The surface this binder covered was mostly loops, with a few stretches of strand, where aromatic and aliphatic side chains lay among charged ones. It belonged to a DUF2155 domain-containing protein from Zetaproteobacteria.

Here is that target: MKKLALFAVALLMLSACEQKQAEQIEWQLPLEAQEDPHGSQNLAVVPDWAVAIPGEAELVWLEKSTTKTIPSIVSLGTATQVNGWDVQLLGLATGLRVENSAFLNDENVHNPAAFVQISKDGDIHYRGWLYQNFPELFGMDNLEWKVWLKGITLRPAS

And here is the starting design, a helical minibinder of 65 residues: SRPPTAADRKEIARLERIARVIRLRIIDLEAQLQKSGGKDPKIKAQIRLNMKELRQVEARIARLQ

Predicted structure:
């Protein structure tokens, strides 16, 4: 028996389970029309608790035409312009997770996140959470720009 | 590639809803992993498989665009 053969069998079994689970999720999704979360429509509501966590977010902007990255810092409750984009930091979380279809902040989880709205010319291009630990899963990623959360800093010491 | 048709845009919207569900599930699995002490191999495997499924959905979206 080879360890490689055991790993291959385990991976195939796990893959099969996830394929079936993904099909079940697909069947359970609403069939009614949903607002497109990538456009100008706002589907996400910032939780009330998230606006009460004072601090700031450091964002990184990749300009795809130049491959340059540009950092920016946005404070909770403020709006600023970064690289021609209107950016609002609407909420923070230290341990963002989901329970019962709702976002909550779990003190025992390290999952830093920032709820932002990024818009241009009055059109919302992104509204929702950016995740420090999952920069590739969420955020604005279009033909010209990619934006992700590098980190959050809770209210600075005075 | 060709521009997406109306049918393609409808399918893209459906697939994007599926991708959102998978992304939220990955976030929940990561939280579960941390609460279990960060070592549960079943949860790690579930995260890995959900990332694979997400890439398949994203690839399918890309083919329609």
């Amino acid at each position: 028996m080879k360890k490689l053969a055991l790993f291959a069998v385990a991976l195939l079994m796990l893959s099969a389970c996830e394929q079936k689970q993904a099909e079940q999720i697909e069947w359970q999704l609403p069939l009614e029309a949903q607002e497109d979360p990538h456009g100008s429509q706002n589907l996400a509501v910032v939780p009330d608790w998230a606006v009460a966590i004072p601090g700031e977010a450091e964002l990184v902007w990749l300009e795809k035409s130049t491959t340059k990255t540009i950092p920016s810092i946005v404070s909770l409750g403020t709006a600023t312009q970064v690289n021609g984009w209107d950016v609002q930091l609407l909420g923070l979380a230290t341990g963002l997770r989901v329970e019962n279809s709702a976002f909550l902040n779990d003190e025992n989880v390290h999952n830093p996140a920032a709820f932002v709205q990024i818009s241009k010319d009055g059109d919302i291009h992104y509204r929702g959470w950016l995740y420090q630990n999952f920069p590739e899963l969420f955020g604005m990623d279009n033909l010209e720009w990619k934006v992700w959360l590098k980190g959050i800093t809770l209210r600075p010491a005075s | 590639s060709r521009p997406p048709t109306a049918a393609d845009r409808k399918e893209i919207a459906r697939l994007e809803r599926i991708a959102r569900v998978i992304r939220l599930r990955i976030i929940d699995l990561e939280a579960q992993l941390q609460k279990s002490g960060g070592k549960d191999p079943k949860i790690k495997a579930q995260i890995r498989l959900n990332m694979k499924e997400l890439r398949q959905v994203e690839a399918r979206i890309a083919r329609l665009q």

All structures and effects on binding were computed, not measured, and may be mistaken.

At the start, the binder's first helix supplied the main contacts. Its Arg23, Ile26, Ile27 and Glu30 covered a hydrophobic patch formed by target Tyr131, Phe134, Leu137 and Phe138. Each variant was built on the running best and compared with it, and only improvements were carried forward.

## Variant 1: Glu30Lys

We begin in helix 1, where Glu30, resting against target Phe134, became lysine. The ranking hardly moved. Lysine kept that contact, and in a shifted pose binder Asp28 gained a salt bridge to target Arg97. The ring of Phe134 apparently accepted a neighbor of either charge.

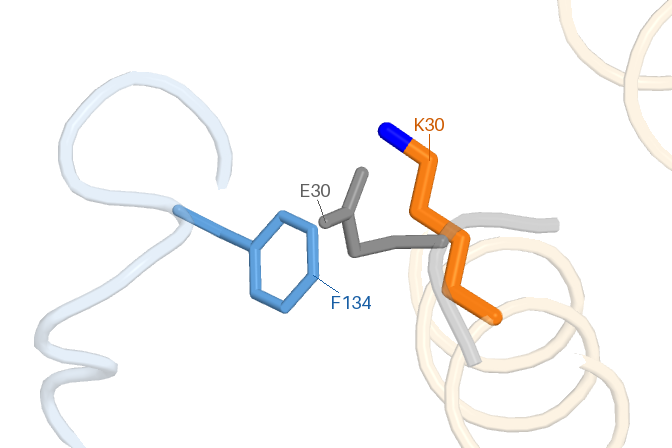
Glu30Lys beside target Phe134, with the old side chain gray, the new one orange and the target blue. In every panel, a dashed line is a polar contact in that particular model; the discussion ignores those that don't recur across predictions.

## Variant 2: Asn50Phe

In helix 2, Asn50 had no consistent partner and was changed to phenylalanine. This scored level with the running best. The ring only grazed target Leu31, probably burying too little surface to matter.

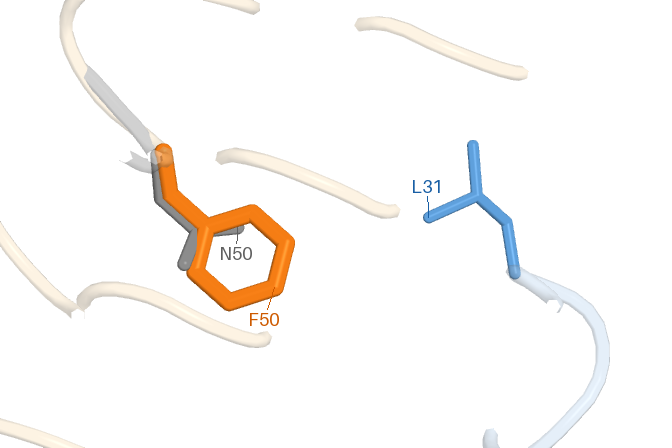
Asn50Phe near target Leu31, with the old binder overlaid on the new pose.

## Variant 3: Arg17Leu

Leucine replaced Arg17, a helix 1 residue that just brushed target Glu32. The mutation was computed to be neutral. Leucine found no lasting contact, suggesting that this position contributed little.

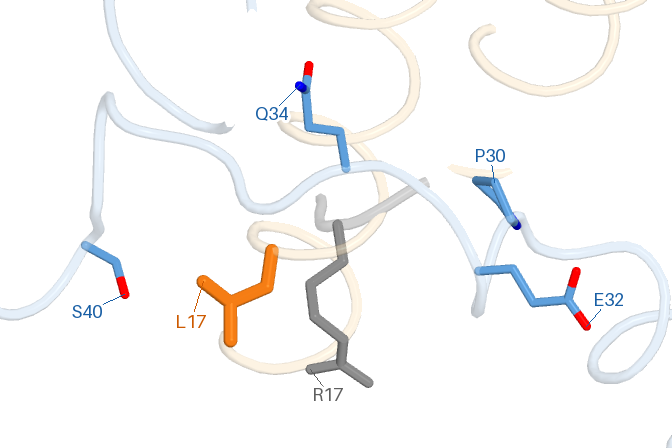
Arg17Leu with target Pro30, Glu32, Gln34 and Ser40.

## Variant 4: Arg23Leu and Glu53Tyr

Here leucine replaced Arg23, which lay against target Leu137 and Phe138 and hydrogen-bonded to the Leu137 backbone. Tyrosine replaced Glu53, which had no steady partner on helix 2. The pair ranked far worse, and no reliable pose emerged. The lost hydrogen bond was a plausible cause, but this variant alone could not separate the mutations.

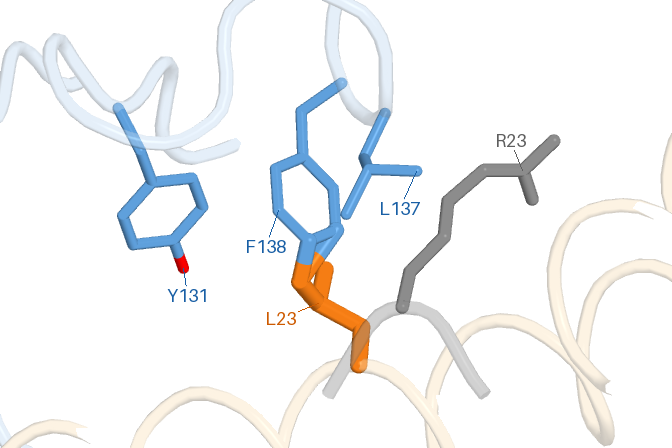
Arg23Leu with target Tyr131, Leu137 and Phe138.

## Variant 5: Met51Tyr

Met51, on helix 2 and in faint contact with target Glu136 and Leu137, became tyrosine. The variant scored far above the running best and took its place. Tyrosine only skimmed target Phe134 and Leu137, while the pose shifted and binder Arg20 settled against target Asp36. Perhaps the ring seated the binder better, but these light contacts did not explain so large a gain.

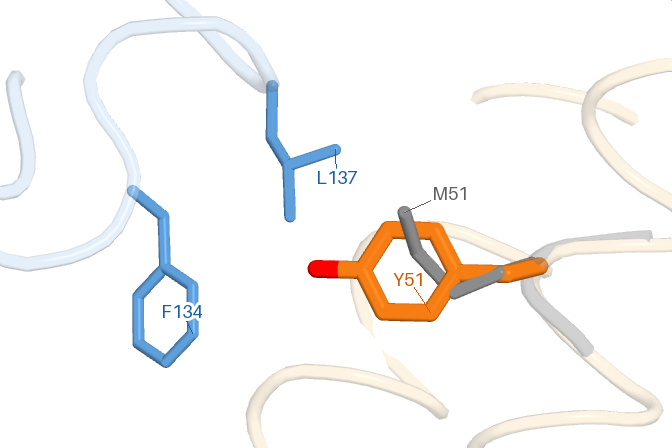
Met51Tyr near target Phe134 and Leu137, with the old binder overlaid on the new pose.

## Variant 6: Glu53Arg

Glu53, which now leaned on target Trp27, was switched to arginine. Predicted binding stayed about the same. Arginine left the tryptophan and scarcely reached target Glu26, so the old contact seemed dispensable.

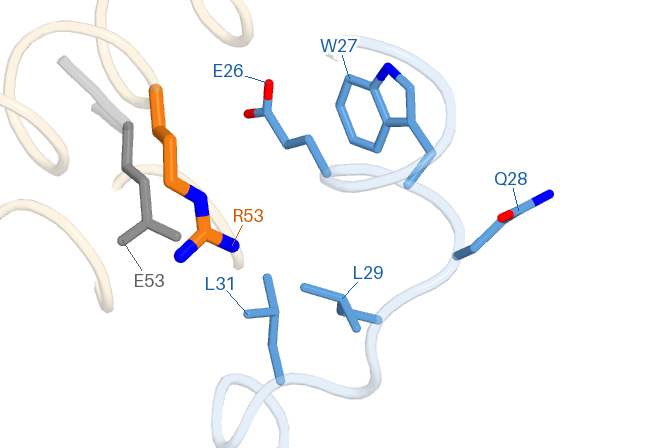
Glu53Arg with target Glu26, Trp27, Gln28, Leu29 and Leu31.

## Variant 7: Leu24Phe

Back on helix 1, phenylalanine replaced Leu24, which sat against target Asp36, Pro37 and Phe138. The two designs ranked alike. The ring kept those partners and added target His38, suggesting room for a larger hydrophobic group but little reward for it.

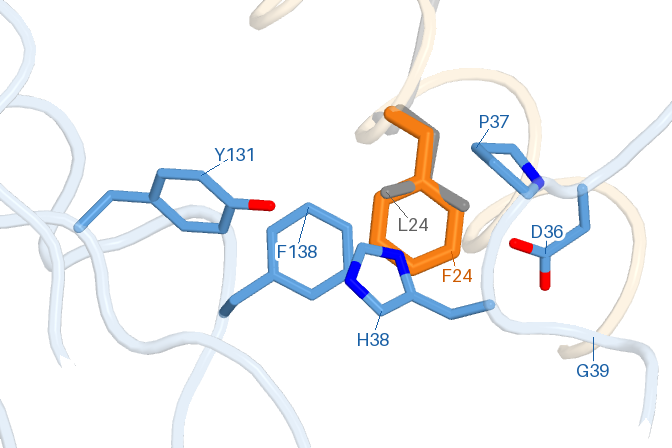
Leu24Phe with target Asp36, Pro37, His38 and Phe138, the old binder overlaid on the new pose.

## Variant 8: Leu24Arg and Leu49Ala

The same Leu24, beside target Asp36, Pro37 and Phe138, became arginine, while Leu49, unengaged on helix 2, became alanine. The modelled interaction got much weaker. In the altered pose, Arg24 hydrogen-bonded to the backbone of target Lys64 and touched Thr67, Ala49 had no steady partner, and binder Arg20 lost its salt bridge to target Asp36. A charge probably suited the leucine's site poorly, although the alanine may have contributed.

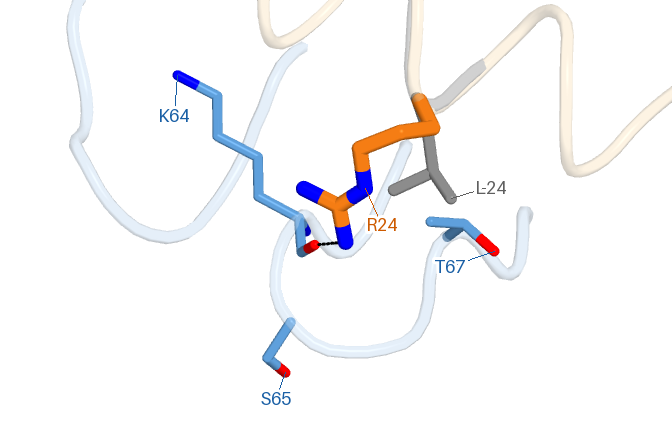
Leu24Arg with target Lys64, Ser65 and Thr67, the old binder overlaid on the new pose.

## Variant 9: Ile27Trp and Asp28Ile

Ile27, nestled among target Tyr131, Phe134 and Phe138, became tryptophan, and its helix 1 neighbor Asp28, which grazed target Val98, became isoleucine. This was computed to be highly unfavorable, and the binder could not be placed with confidence. Tryptophan may have overfilled the patch, or losing an acid near target Arg97 may have hurt.

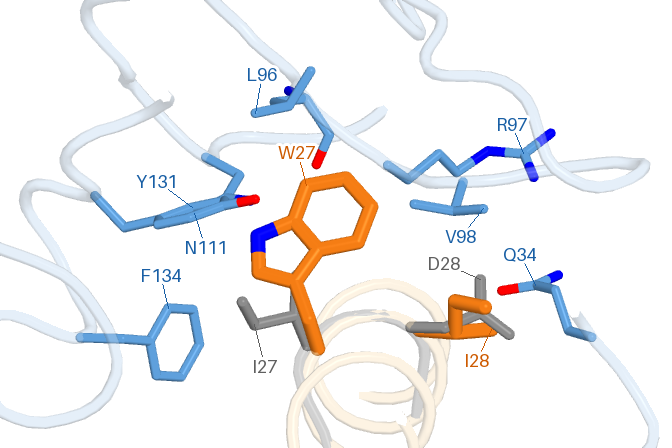
Ile27Trp and Asp28Ile overlaid on the earlier pose, with target Arg97, Val98, Tyr131 and Phe134.

## Variant 10: Arg23Leu

Now Arg23Leu came alone, removing the side chain that bonded to the backbone of target Leu137 and lay against Phe138. It scored far below the running best. Leucine still touched target Tyr131, Phe134 and Phe138, but the pose moved, pulling binder Leu24 off target Asp36 and Phe138. Hydrophobic contact apparently could not replace the polar anchor, and this mutation could have accounted for variant 4.

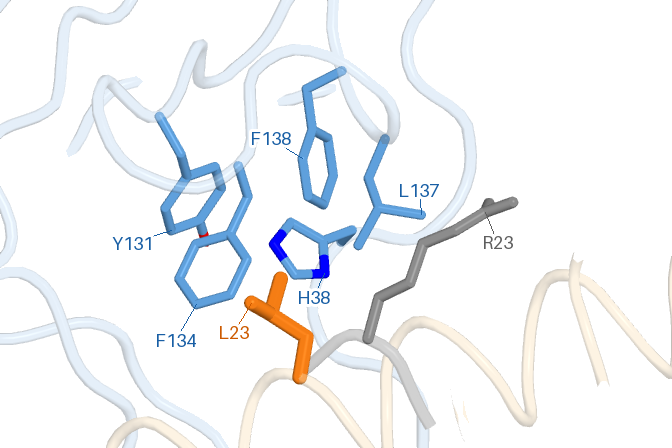
Arg23Leu with target His38, Tyr131, Phe134, Leu137 and Phe138.

## Variant 11: Leu15Phe

Leu15, on helix 1 with no regular target contact, became phenylalanine. The rank was essentially unchanged. The ring found no partner either, as expected of a position outside the interface.

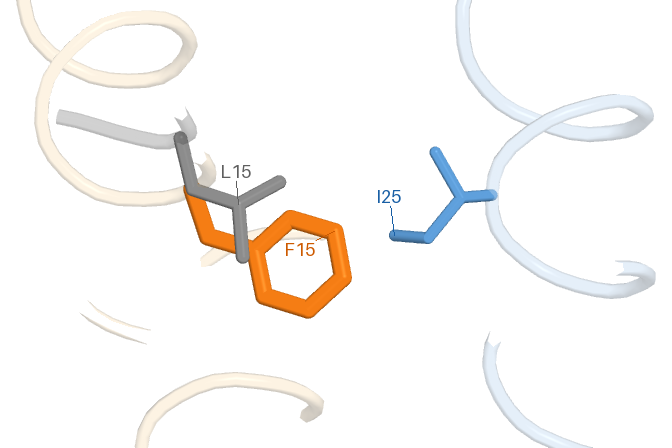
Leu15Phe with target Ile25.

## Variant 12: Arg20Thr

Threonine replaced Arg20 of helix 1, which pressed against target Asp36 and formed a salt bridge with it. The mutation was predicted to boost binding and joined the running best. Threonine lightly touched target Leu43 and Phe138, and the pose shifted. A compact side chain may have let the helix settle better, outweighing the salt bridge, though the contacts gave no clear explanation.

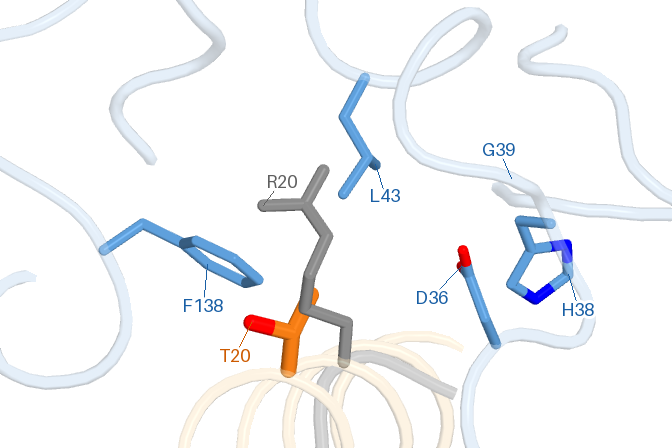
Arg20Thr with target Asp36, Leu43 and Phe138.

## Variant 13: Glu30Val

Glu30, still against target Phe134, was changed to valine. The modelled interaction was about as strong as before. Valine held the same contact, again suggesting that charge mattered little here.

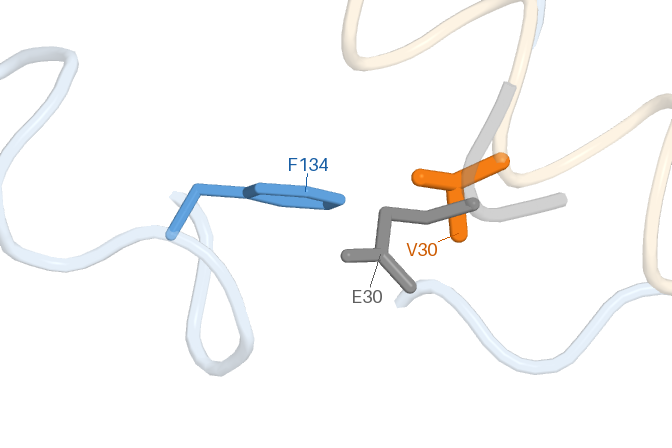
Glu30Val beside target Phe134.

## Variant 14: Arg23Gln

Glutamine was next to replace Arg23 and its hydrogen bond to the backbone of target Leu137. The variant ranked worse. Glutamine stayed against target Leu137 and Phe138 but bonded to the Phe138 backbone instead, and binder Ile27 lost touch with Leu137. A shorter, neutral donor seemed only a partial substitute.

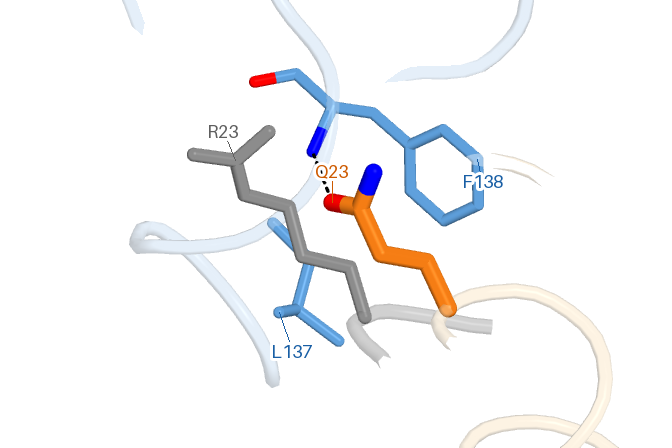
Arg23Gln with target Leu137 and Phe138.

## Variant 15: Val21Ala

Val21, on helix 1 against target Glu35 and Pro37, was trimmed to alanine. It scored on a par with the running best. Alanine merely brushed target Gln34, so the valine's packing had probably added little.

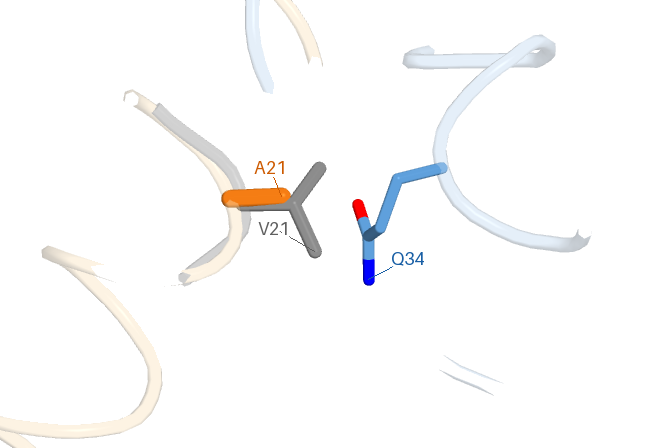
Val21Ala near target Gln34, with the old binder overlaid on the new pose.

## Variant 16: Arg23Phe

Arg23, with its hold on target Leu137 and Phe138, became phenylalanine. This was predicted to diminish binding sharply, and it yielded no trustworthy pose. Like leucine, phenylalanine has no side-chain donor, which likely left the target backbone without its partner.

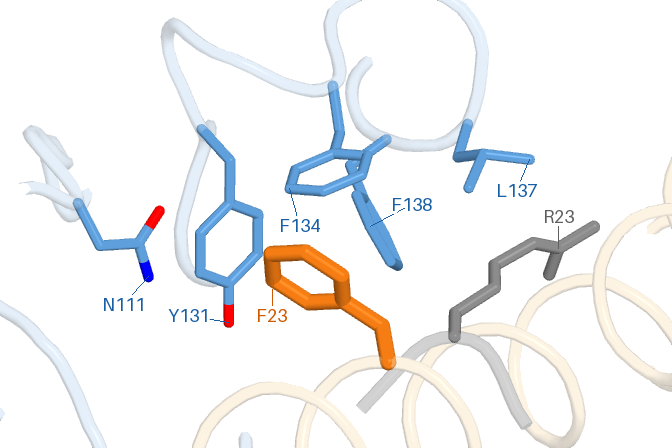
Arg23Phe with target Tyr131, Phe134, Leu137 and Phe138.

## Variant 17: Glu30His and Glu53Asp

Histidine replaced Glu30 at target Phe134, and aspartate replaced Glu53, by then resting on target Pro30. The pair ranked better and became the running best. His30 stayed on Phe134. In a shifted pose, Asp53 lay against target Trp27 and Gln28 and hydrogen-bonded to target Gln34 and the backbone of Gln28 and Leu29. The shorter acid may have fitted that loop well, but neither mutation was tested alone.

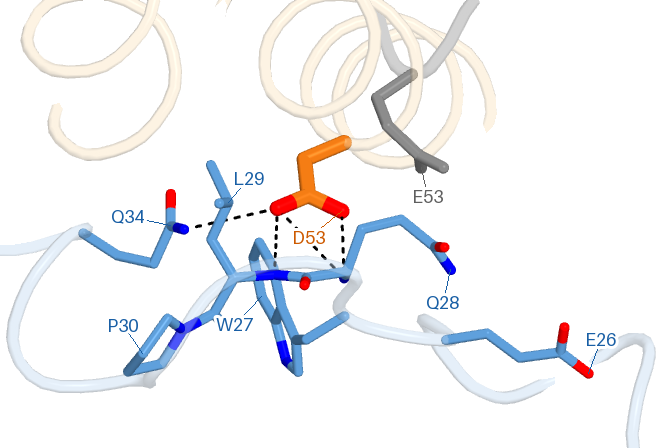
Glu53Asp with target Trp27, Gln28, Leu29 and Gln34.

## Variant 18: Thr20Val and Ile22Phe

On helix 1, Thr20, now against target Phe138, became valine, and Ile22, against target Gln34, became phenylalanine. The computed effect was negligible. Valine kept Phe138, and the new ring met target Leu31. Binder Tyr51 gained a hydrogen bond to target Glu136 while binder Arg25 lost its bond to target Ala33, so gains and losses may have cancelled.

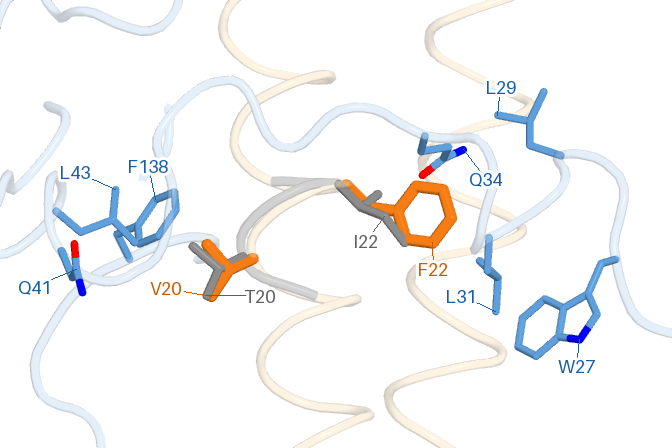
Thr20Val and Ile22Phe with target Leu31, Gln34 and Phe138.

## Variant 19: Lys52Glu and Asp53Arg

Charges were reversed on helix 2: Lys52, touching target Gln28, became glutamate, and Asp53, bonded to target Gln28, Leu29 and Gln34, became arginine. The ranking held roughly steady. Neither new residue kept a stable contact, which cautioned against crediting the earlier gain to the aspartate's hydrogen bonds alone.

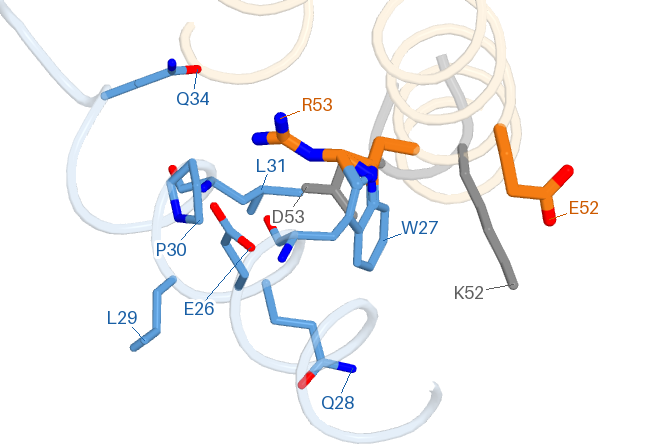
Lys52Glu and Asp53Arg with target Trp27, Gln28, Leu29 and Gln34.

## What the predictions favored

The best design overall was variant 17, carrying Arg20Thr, Glu30His, Met51Tyr and Glu53Asp. It ranked far better than the start, with a confidently predicted interface.

Its sequence was: SRPPTAADRKEIARLERIATVIRLRIIDLHAQLQKSGGKDPKIKAQIRLNYKDLRQVEARIARLQ

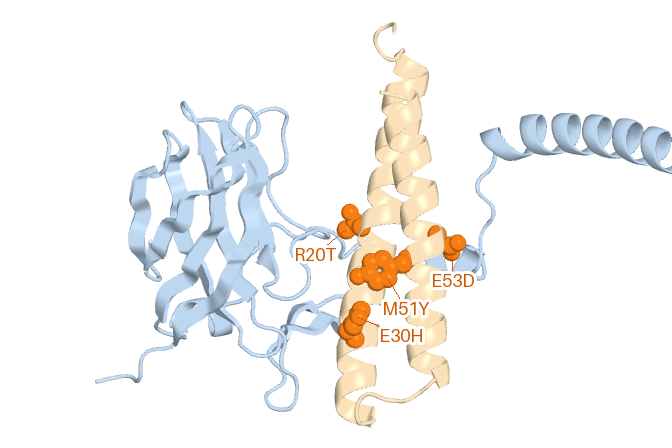
The final complex, with the target pale blue, the binder pale orange and the side chains that differ from the start as orange spheres.

The predictions favored a first helix laid across target Tyr131, Phe134, Leu137 and Phe138. On the binder, the clearest preference was for arginine at 23, combining packing with a hydrogen bond to the target backbone. Around it sat isoleucines at 26 and 27 and a hydrophobic residue at 24, either leucine or phenylalanine. Binder Asp28 and Lys35 added salt bridges to target Arg97 and Asp106.

Elsewhere on the binder, tyrosine was strongly favored over methionine at 51, and threonine was favored over arginine at 20. Histidine at 30 and aspartate at 53 helped as a pair, though both positions tolerated other residues. The predictions argued against replacing Arg23, especially with a hydrophobic side chain. On the less certain evidence of paired mutations, they also disfavored arginine at 24, and a bulky ring at 27 combined with loss of the acid at 28.